The nanobody covers a face of acylphosphatase made of β-strands and adjoining loops, where aromatic side chains lie among many acidic and basic ones.

Target sequence: MKKRLEAKVYGRVQVVMFRDFTQRNARKLGLTGFARNETDGTVWVVAEGEEEKLKLLLAKLNRGPMFARVEEVEIEWKEPSGKFRDFAIEYAN

Starting nanobody: QVQLQESGGGLVQPGGSLRLSCAASGFTLSSHSMYWVRQAPEKGLEWVSYILSKSGKTYYADSVKGRFTVSRDNAKNTLYLQMNSLKPEDAAQYYCAKGKFSVEPRAYDYRGQGTQVTVSS

Predicted starting complex, target first:
Amino acid sequence: MKKRLEAKVYGRVQVVMFRDFTQRNARKLGLTGFARNETDGTVWVVAEGEEEKLKLLLAKLNRGPMFARVEEVEIEWKEPSGKFRDFAIEYAN
Amino acid sequence: QVQLQESGGGLVQPGGSLRLSCAASGFTLSSHSMYWVRQAPEKGLEWVSYILSKSGKTYYADSVKGRFTVSRDNAKNTLYLQMNSLKPEDAAQYYCAKGKFSVEPRAYDYRGQGTQVTVSS
Repeated sequence: MKKRLEAKVYGRVQVVMFRDFTQRNARKLGLTGFARNETDGTVWVVAEGEEEKLKLLLAKLNRGPMFARVEEVEIEWKEPSGKFRDFAIEYAN
Repeated sequence: QVQLQESGGGLVQPGGSLRLSCAASGFTLSSHSMYWVRQAPEKGLEWVSYILSKSGKTYYADSVKGRFTVSRDNAKNTLYLQMNSLKPEDAAQYYCAKGKFSVEPRAYDYRGQGTQVTVSS
């Protein structure tokens, strides 16, 4: 069943290739959406796709790439928008 | 239903102090990361601080670090912001917000009505 995962990743998670790590894993899992650095030092992740695949992505987010230190990941499950074509890296304005 | 109510704002002189309160109802405050954000006239929202739900670690914007302290009282289901050494640039409407709040352009669904802080010389 398709779902939408929204996740806020807290910790030392910027400038450690976190968005690239998220994009690579999401693409392997067939998920669409984006990852974005937020001005509060967090990473915001929106992913849509099969719920089982989204749970796998969430496990990756809790671990993070080699030099990240993930302190907390807060999540919300929502209905998918269907608007995403790929998994992108976005930039905050 | 989730409700947040800010209070404690007012008029202070530069260098003064204020303590803001945010009473939460409809959810357990300590189960979520909680934010203070502010908005000056004709400006966008600026995050001020947050406290993490699990660890209780606190984080601050550089502009307020060392002067502001966020805390919570779980028994009262209330979030606080102690603001010391206030400056004219701190004047703003202050809001608390439940976690997952993005300070980038988003709908603002989980914040209260705000409380006004005015700093005059």

All structures and changes in binding described here come from computation, not measurement. Residues are numbered sequentially along each chain, without an antibody numbering scheme. Each round mutates the running best, initially the starting nanobody, and is compared with it.

## Round 1: S55T

What happens when S55T adds a methyl group in CDR2?

Result: Predicted binding is about unchanged, and the mutation is not kept. The backbone of Ser55 hydrogen-bonds to target Glu72, whereas Thr55 only grazes it, suggesting that this bond is dispensable.

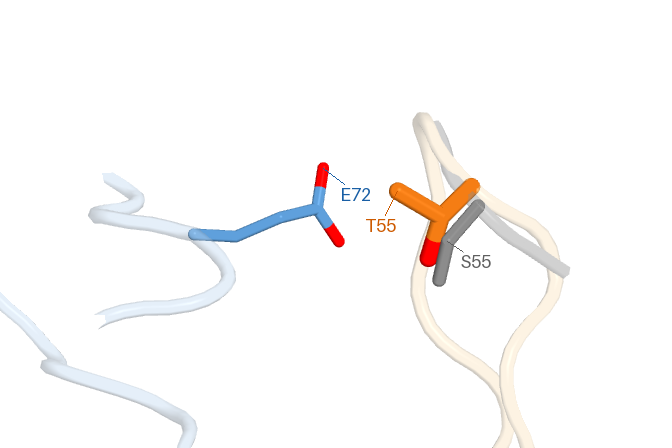
S55T beside target Glu72, with the old side chain in gray, the new one in orange and the target in blue. The close-ups each come from a single predicted structure, whose polar contacts are dashed; only those that persist from model to model count as bonds in the text.

## Round 2: L52Y

How does CDR2 respond to an aromatic ring, with L52Y?

Result: Predicted binding is reduced. Leu52 rests against target Tyr10 and Glu72, while the variant cannot be placed reliably. Tyrosine may fit that space poorly.

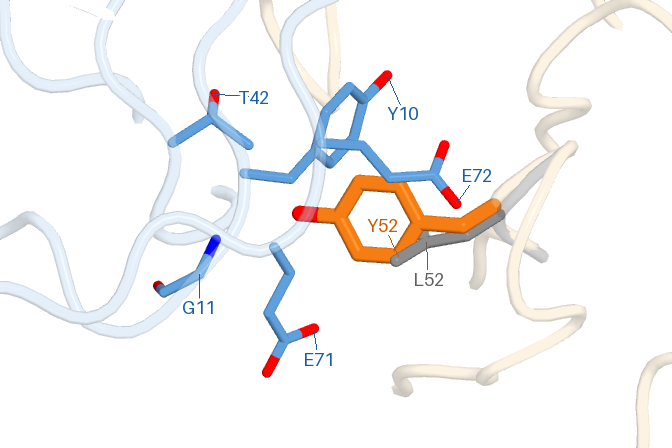
L52Y laid onto the earlier design's pose, near target Tyr10, Glu71 and Glu72.

## Round 3: E104R

What does reversing a CDR3 charge with E104R do?

Result: Predicted binding holds steady, and the binder keeps Glu104. The glutamate skims target Arg36, Glu38 and Asn93. Arginine packs against target Ala92 but brings its positive charge near Arg36, effects that may cancel.

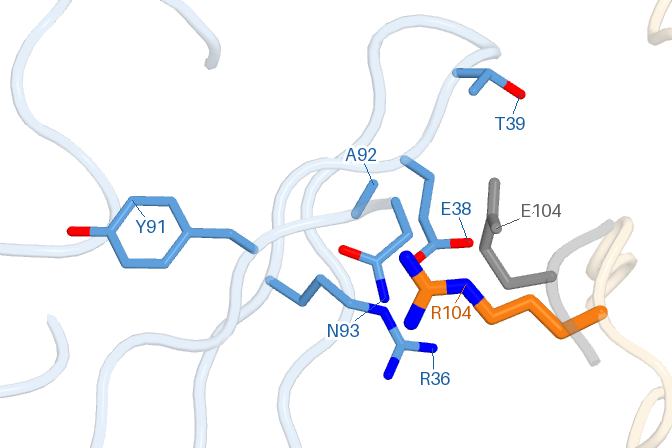
E104R with target Arg36, Glu38, Ala92 and Asn93.

## Round 4: S102D

Does adding a negative charge to CDR3 with S102D matter?

Result: There is no clear predicted gain or loss, so Ser102 stays. Serine brushes target Lys8, Arg36 and Glu38, and aspartate meets Glu6 and Trp44 just as lightly.

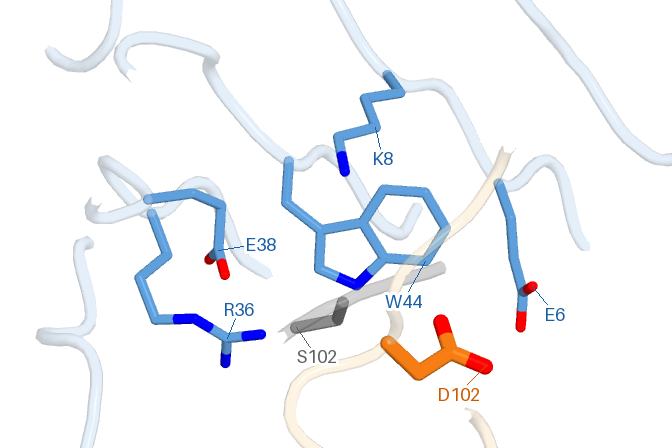
S102D among target Glu6, Lys8, Arg36, Glu38 and Trp44.

## Round 5: L52H

What if L52H puts a polar ring in CDR2?

Result: The predicted loss is large. No dependable pose emerges, but together with L52Y this suggests that the patch at target Tyr10 and Glu72 prefers an aliphatic side chain to a flat ring bearing polar atoms.

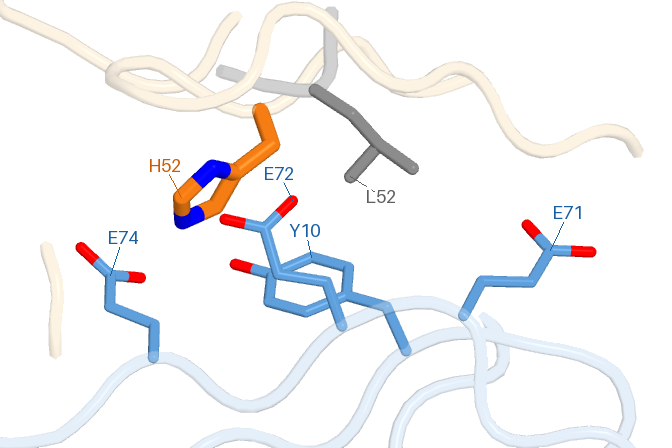
L52H near target Tyr10, Glu71, Glu72 and Glu74.

## Round 6: G99Y

What follows when G99Y gives a CDR3 glycine a large side chain?

Result: Predicted binding is greatly improved, and this becomes the running best. Gly99 hardly reaches target Glu74, whereas Tyr99 lies against target Lys8 and Trp44, plausibly filling empty space.

The nanobody also shifts. Its Leu52 now meets target Glu71 and its Phe101 backbone bonds to target Lys78, while its Tyr35 loses hydrogen bonds to target Lys8 and Tyr10. The gain therefore need not come from the ring itself.

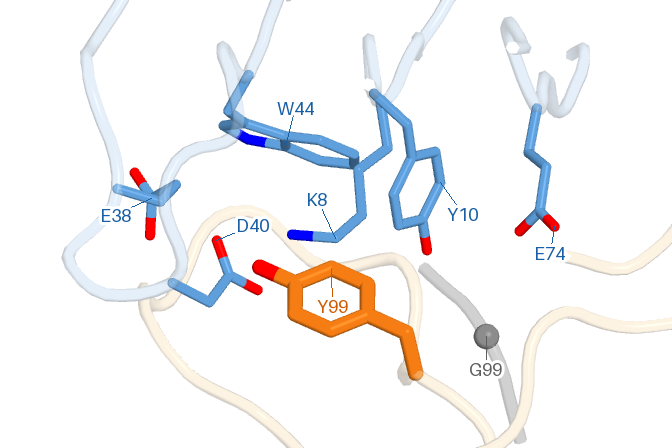
G99Y with target Lys8, Trp44 and Glu74.

## Round 7: Y50T+Y99R

How does the design fare when Y50T+Y99R replaces tyrosines in CDR2 and CDR3?

Result: It is predicted to bind far more weakly. Tyr50 had packed against target Tyr10 and Asp40, and Tyr99 against target Lys8 and Trp44. The new pose is uncertain, and this round cannot apportion the loss between the mutations.

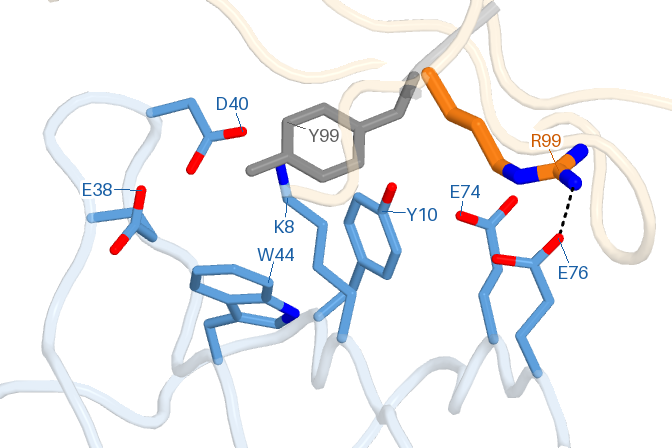
Y99R near target Lys8, Glu38, Asp40 and Trp44.

## Round 8: Y50T

What does Y50T do alone?

Result: It is predicted to diminish binding sharply, again with no trustworthy pose. Threonine is probably too short to reproduce the packing of Tyr50 or its hydrogen bond to the backbone of target Asp40.

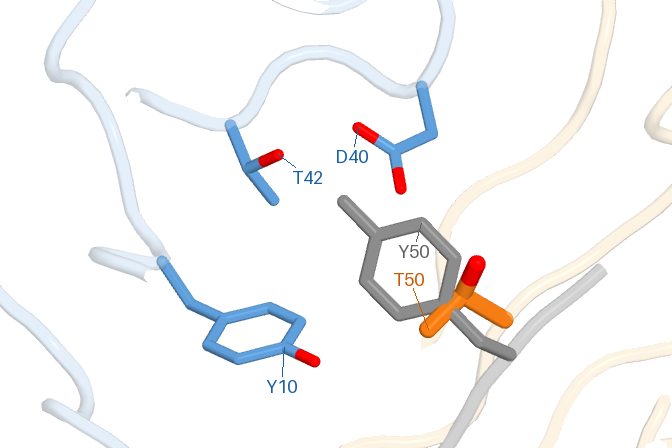
Y50T beside target Tyr10, Asp40 and Thr42.

## Round 9: S33A

What comes of removing a CDR1 hydroxyl with S33A?

Result: Predicted binding is improved, and the mutation is carried forward. Ala33 gives up serine's side-chain hydrogen bond to target Glu74 but retains the backbone bond and the packing against target Tyr10.

Elsewhere, binder Tyr35 and Ser53 regain hydrogen bonds to target Tyr10 and Glu72 respectively, while binder Lys54 and Ser55 lose contacts with Glu72. The hydroxyl may not have repaid the cost of shedding its water.

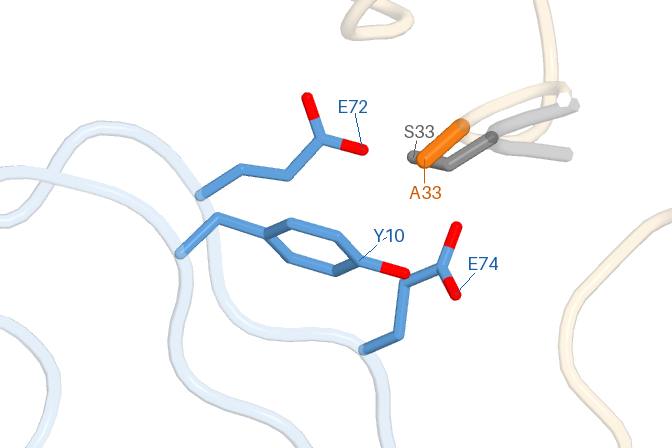
S33A with target Tyr10, Glu72 and Glu74.

## Round 10: S102W

How does CDR3 take the added bulk of S102W?

Result: The mutation brings a predicted loss. Ser102 now sits loosely by target Glu6, Trp44 and Lys78, and tryptophan merely brushes Lys78, so the large ring appears to find no surface to cover.

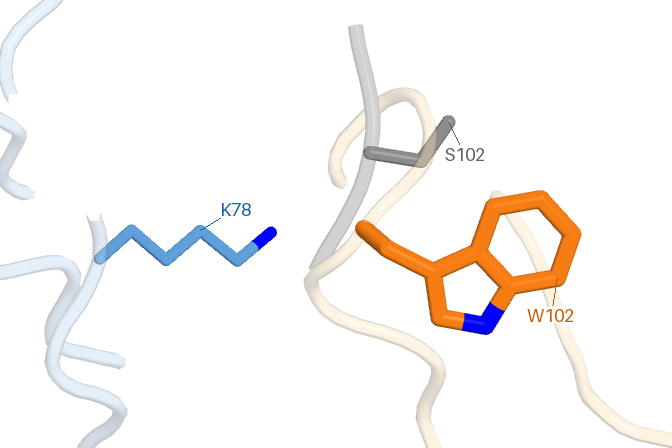
S102W near target Lys78.

## Round 11: Y50T with Ala33

Does Y50T behave differently now that the binder carries Ala33?

Result: Predicted binding is again greatly reduced. This time the model shows Thr50 scarcely reaching target Tyr10, with the packing and hydrogen bond at target Asp40 gone. That supports a need for tyrosine's reach.

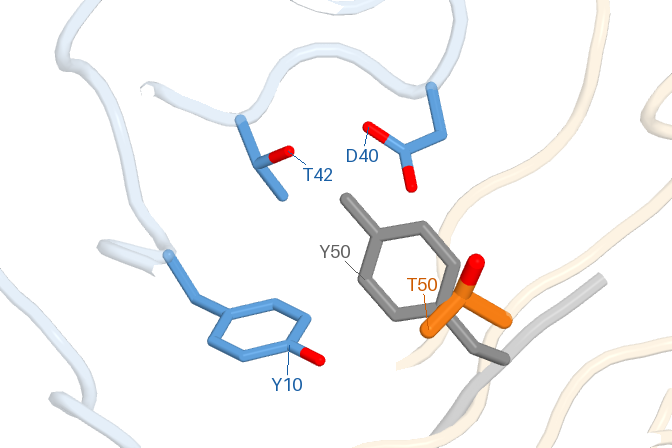
Y50T with target Tyr10, Asp40 and Thr42.

## Round 12: Y35W+F101A

What if Y35W+F101A enlarges a ring in CDR1 and removes one from CDR3?

Result: The pair gives a large predicted loss. Trp35 packs against target Lys8, Tyr10 and Asp40 but lacks tyrosine's hydrogen bond to Asp40. Phe101 had spanned target Glu6 to Lys8, Trp44 and Glu74 to Glu76, whereas Ala101 reaches only Glu6 and Trp44. Losing that broad packing is a plausible cause, though neither mutation is tested alone.

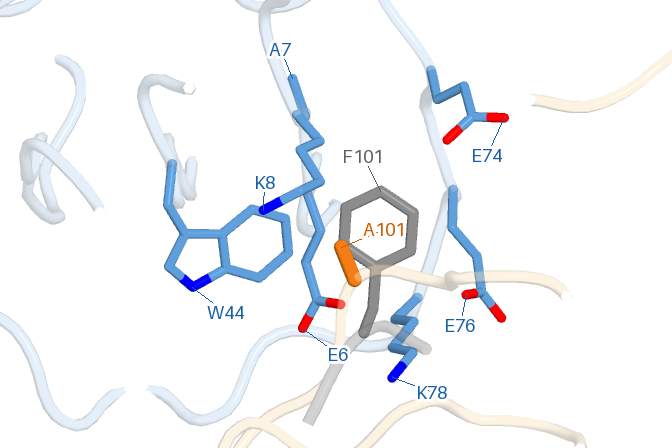
F101A among target Glu6, Lys8, Trp44, Glu74 and Glu76.

## Round 13: S102Y

What does S102Y, another aromatic substitution in CDR3, do?

Result: The variant is predicted to bind more weakly. Like serine, tyrosine only skims target Glu6, Trp44 and Lys78, so these contacts do not explain the loss.

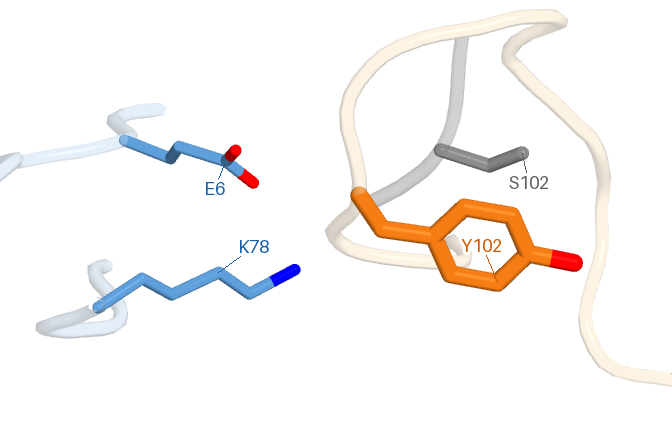
S102Y beside target Glu6 and Lys78.

## Round 14: V103E+R106N

What happens when V103E+R106N makes CDR3 more negative?

Result: The pair is predicted to boost binding and joins the running best. Val103 had only grazed target Trp44, and Arg106 had no lasting contact.

Glu103 forms salt bridges with target Arg4 and Lys83, packs against Arg4 and Phe34, and bonds through its backbone to Arg36. Asn106 hydrogen-bonds to target Glu38 and Thr39, and binder Tyr99 gains contacts with Glu38 and Trp44. An acid suits the basic patch and an amide suits the polar loop, but their separate contributions are unknown.

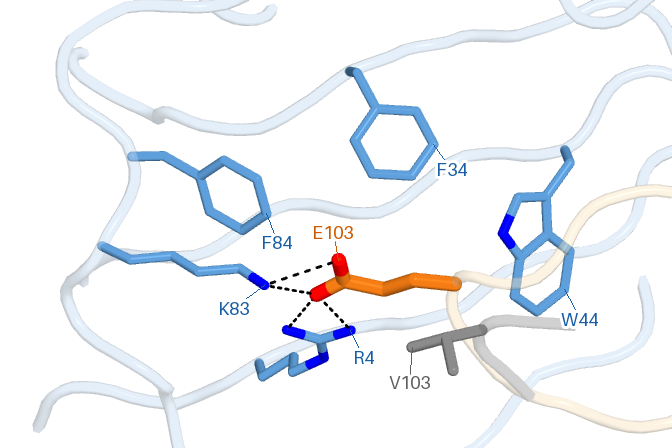
V103E with target Arg4, Phe34, Trp44 and Lys83.

## Round 15: Y99A

What is the effect of trimming a CDR3 ring to a methyl group with Y99A?

Result: Predicted binding is essentially unchanged, and Tyr99 stays. Alanine still packs against target Lys8 but loses the contacts with Glu38 and Trp44. The ring seems dispensable in this design, perhaps because the rest of CDR3 now holds the loop in place.

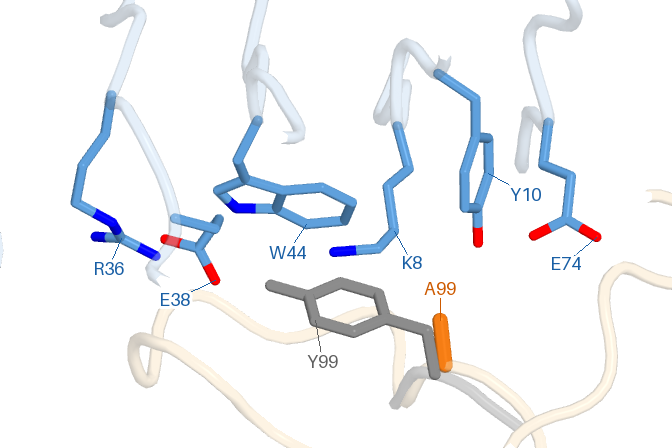
Y99A near target Lys8, Glu38 and Trp44.

## Round 16: Y99I

And what of a branched side chain there, with Y99I?

Result: Predicted binding stays about level, leaving the running best as it is. Isoleucine likewise retains packing against target Lys8 alone, suggesting that an uncharged contact there is enough.

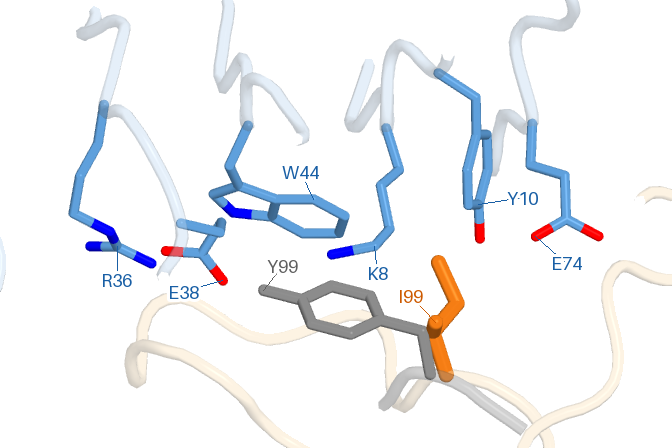
Y99I near target Lys8, Glu38 and Trp44.

## Round 17: Y99R

How does a positive charge fare at the same position, with Y99R?

Result: Predicted binding is sharply reduced. Arg99 forms salt bridges with target Glu38 and Asp40, but sits close to the positive Lys8. Binder Glu103 also loses its packing against target Arg4 and Phe34. Since alanine and isoleucine are tolerated, repulsion and a disturbed loop are likelier causes than the missing ring.

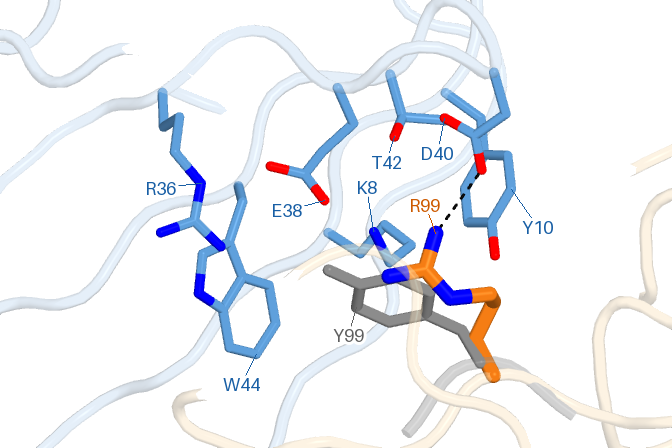
Y99R among target Lys8, Glu38, Asp40 and Trp44.

## What the target asks of a binder

The best design overall comes from round 14. It carries S33A+G99Y+V103E+R106N and is predicted to bind far more tightly than the starting nanobody.

Final sequence: QVQLQESGGGLVQPGGSLRLSCAASGFTLSSHAMYWVRQAPEKGLEWVSYILSKSGKTYYADSVKGRFTVSRDNAKNTLYLQMNSLKPEDAAQYYCAKYKFSEEPNAYDYRGQGTQVTVSS

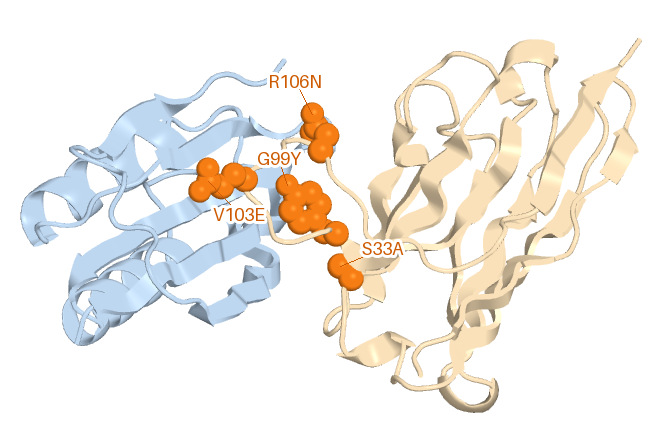
The final complex, with the target in pale blue, the binder in pale orange and the side chains of S33A+G99Y+V103E+R106N as orange spheres.

Around target Tyr10 and Asp40, the predictions favor close packing backed by hydrogen bonds. The binder supplies a long aromatic Tyr50, an aliphatic Leu52 and a small Ala33, with Tyr35 and Trp47 alongside. Its CDR2 backbone bonds to target Glu72, and its Lys57 pairs with target Glu71.

In CDR3, they favor an uncharged side chain at position 99 against target Lys8, where tyrosine, alanine and isoleucine perform similarly. Evidence from paired mutations also supports a broad aromatic at 101, an acid at 103 facing target Arg4 and Lys83, and a neutral polar residue at 106 beside target Thr39.

The predictions argue against shortening binder Tyr50, putting polar rings at 52 or bulky aromatics at 102, and combining Y35W+F101A. They also disfavor glycine or arginine at 99, even though arginine finds salt bridges there.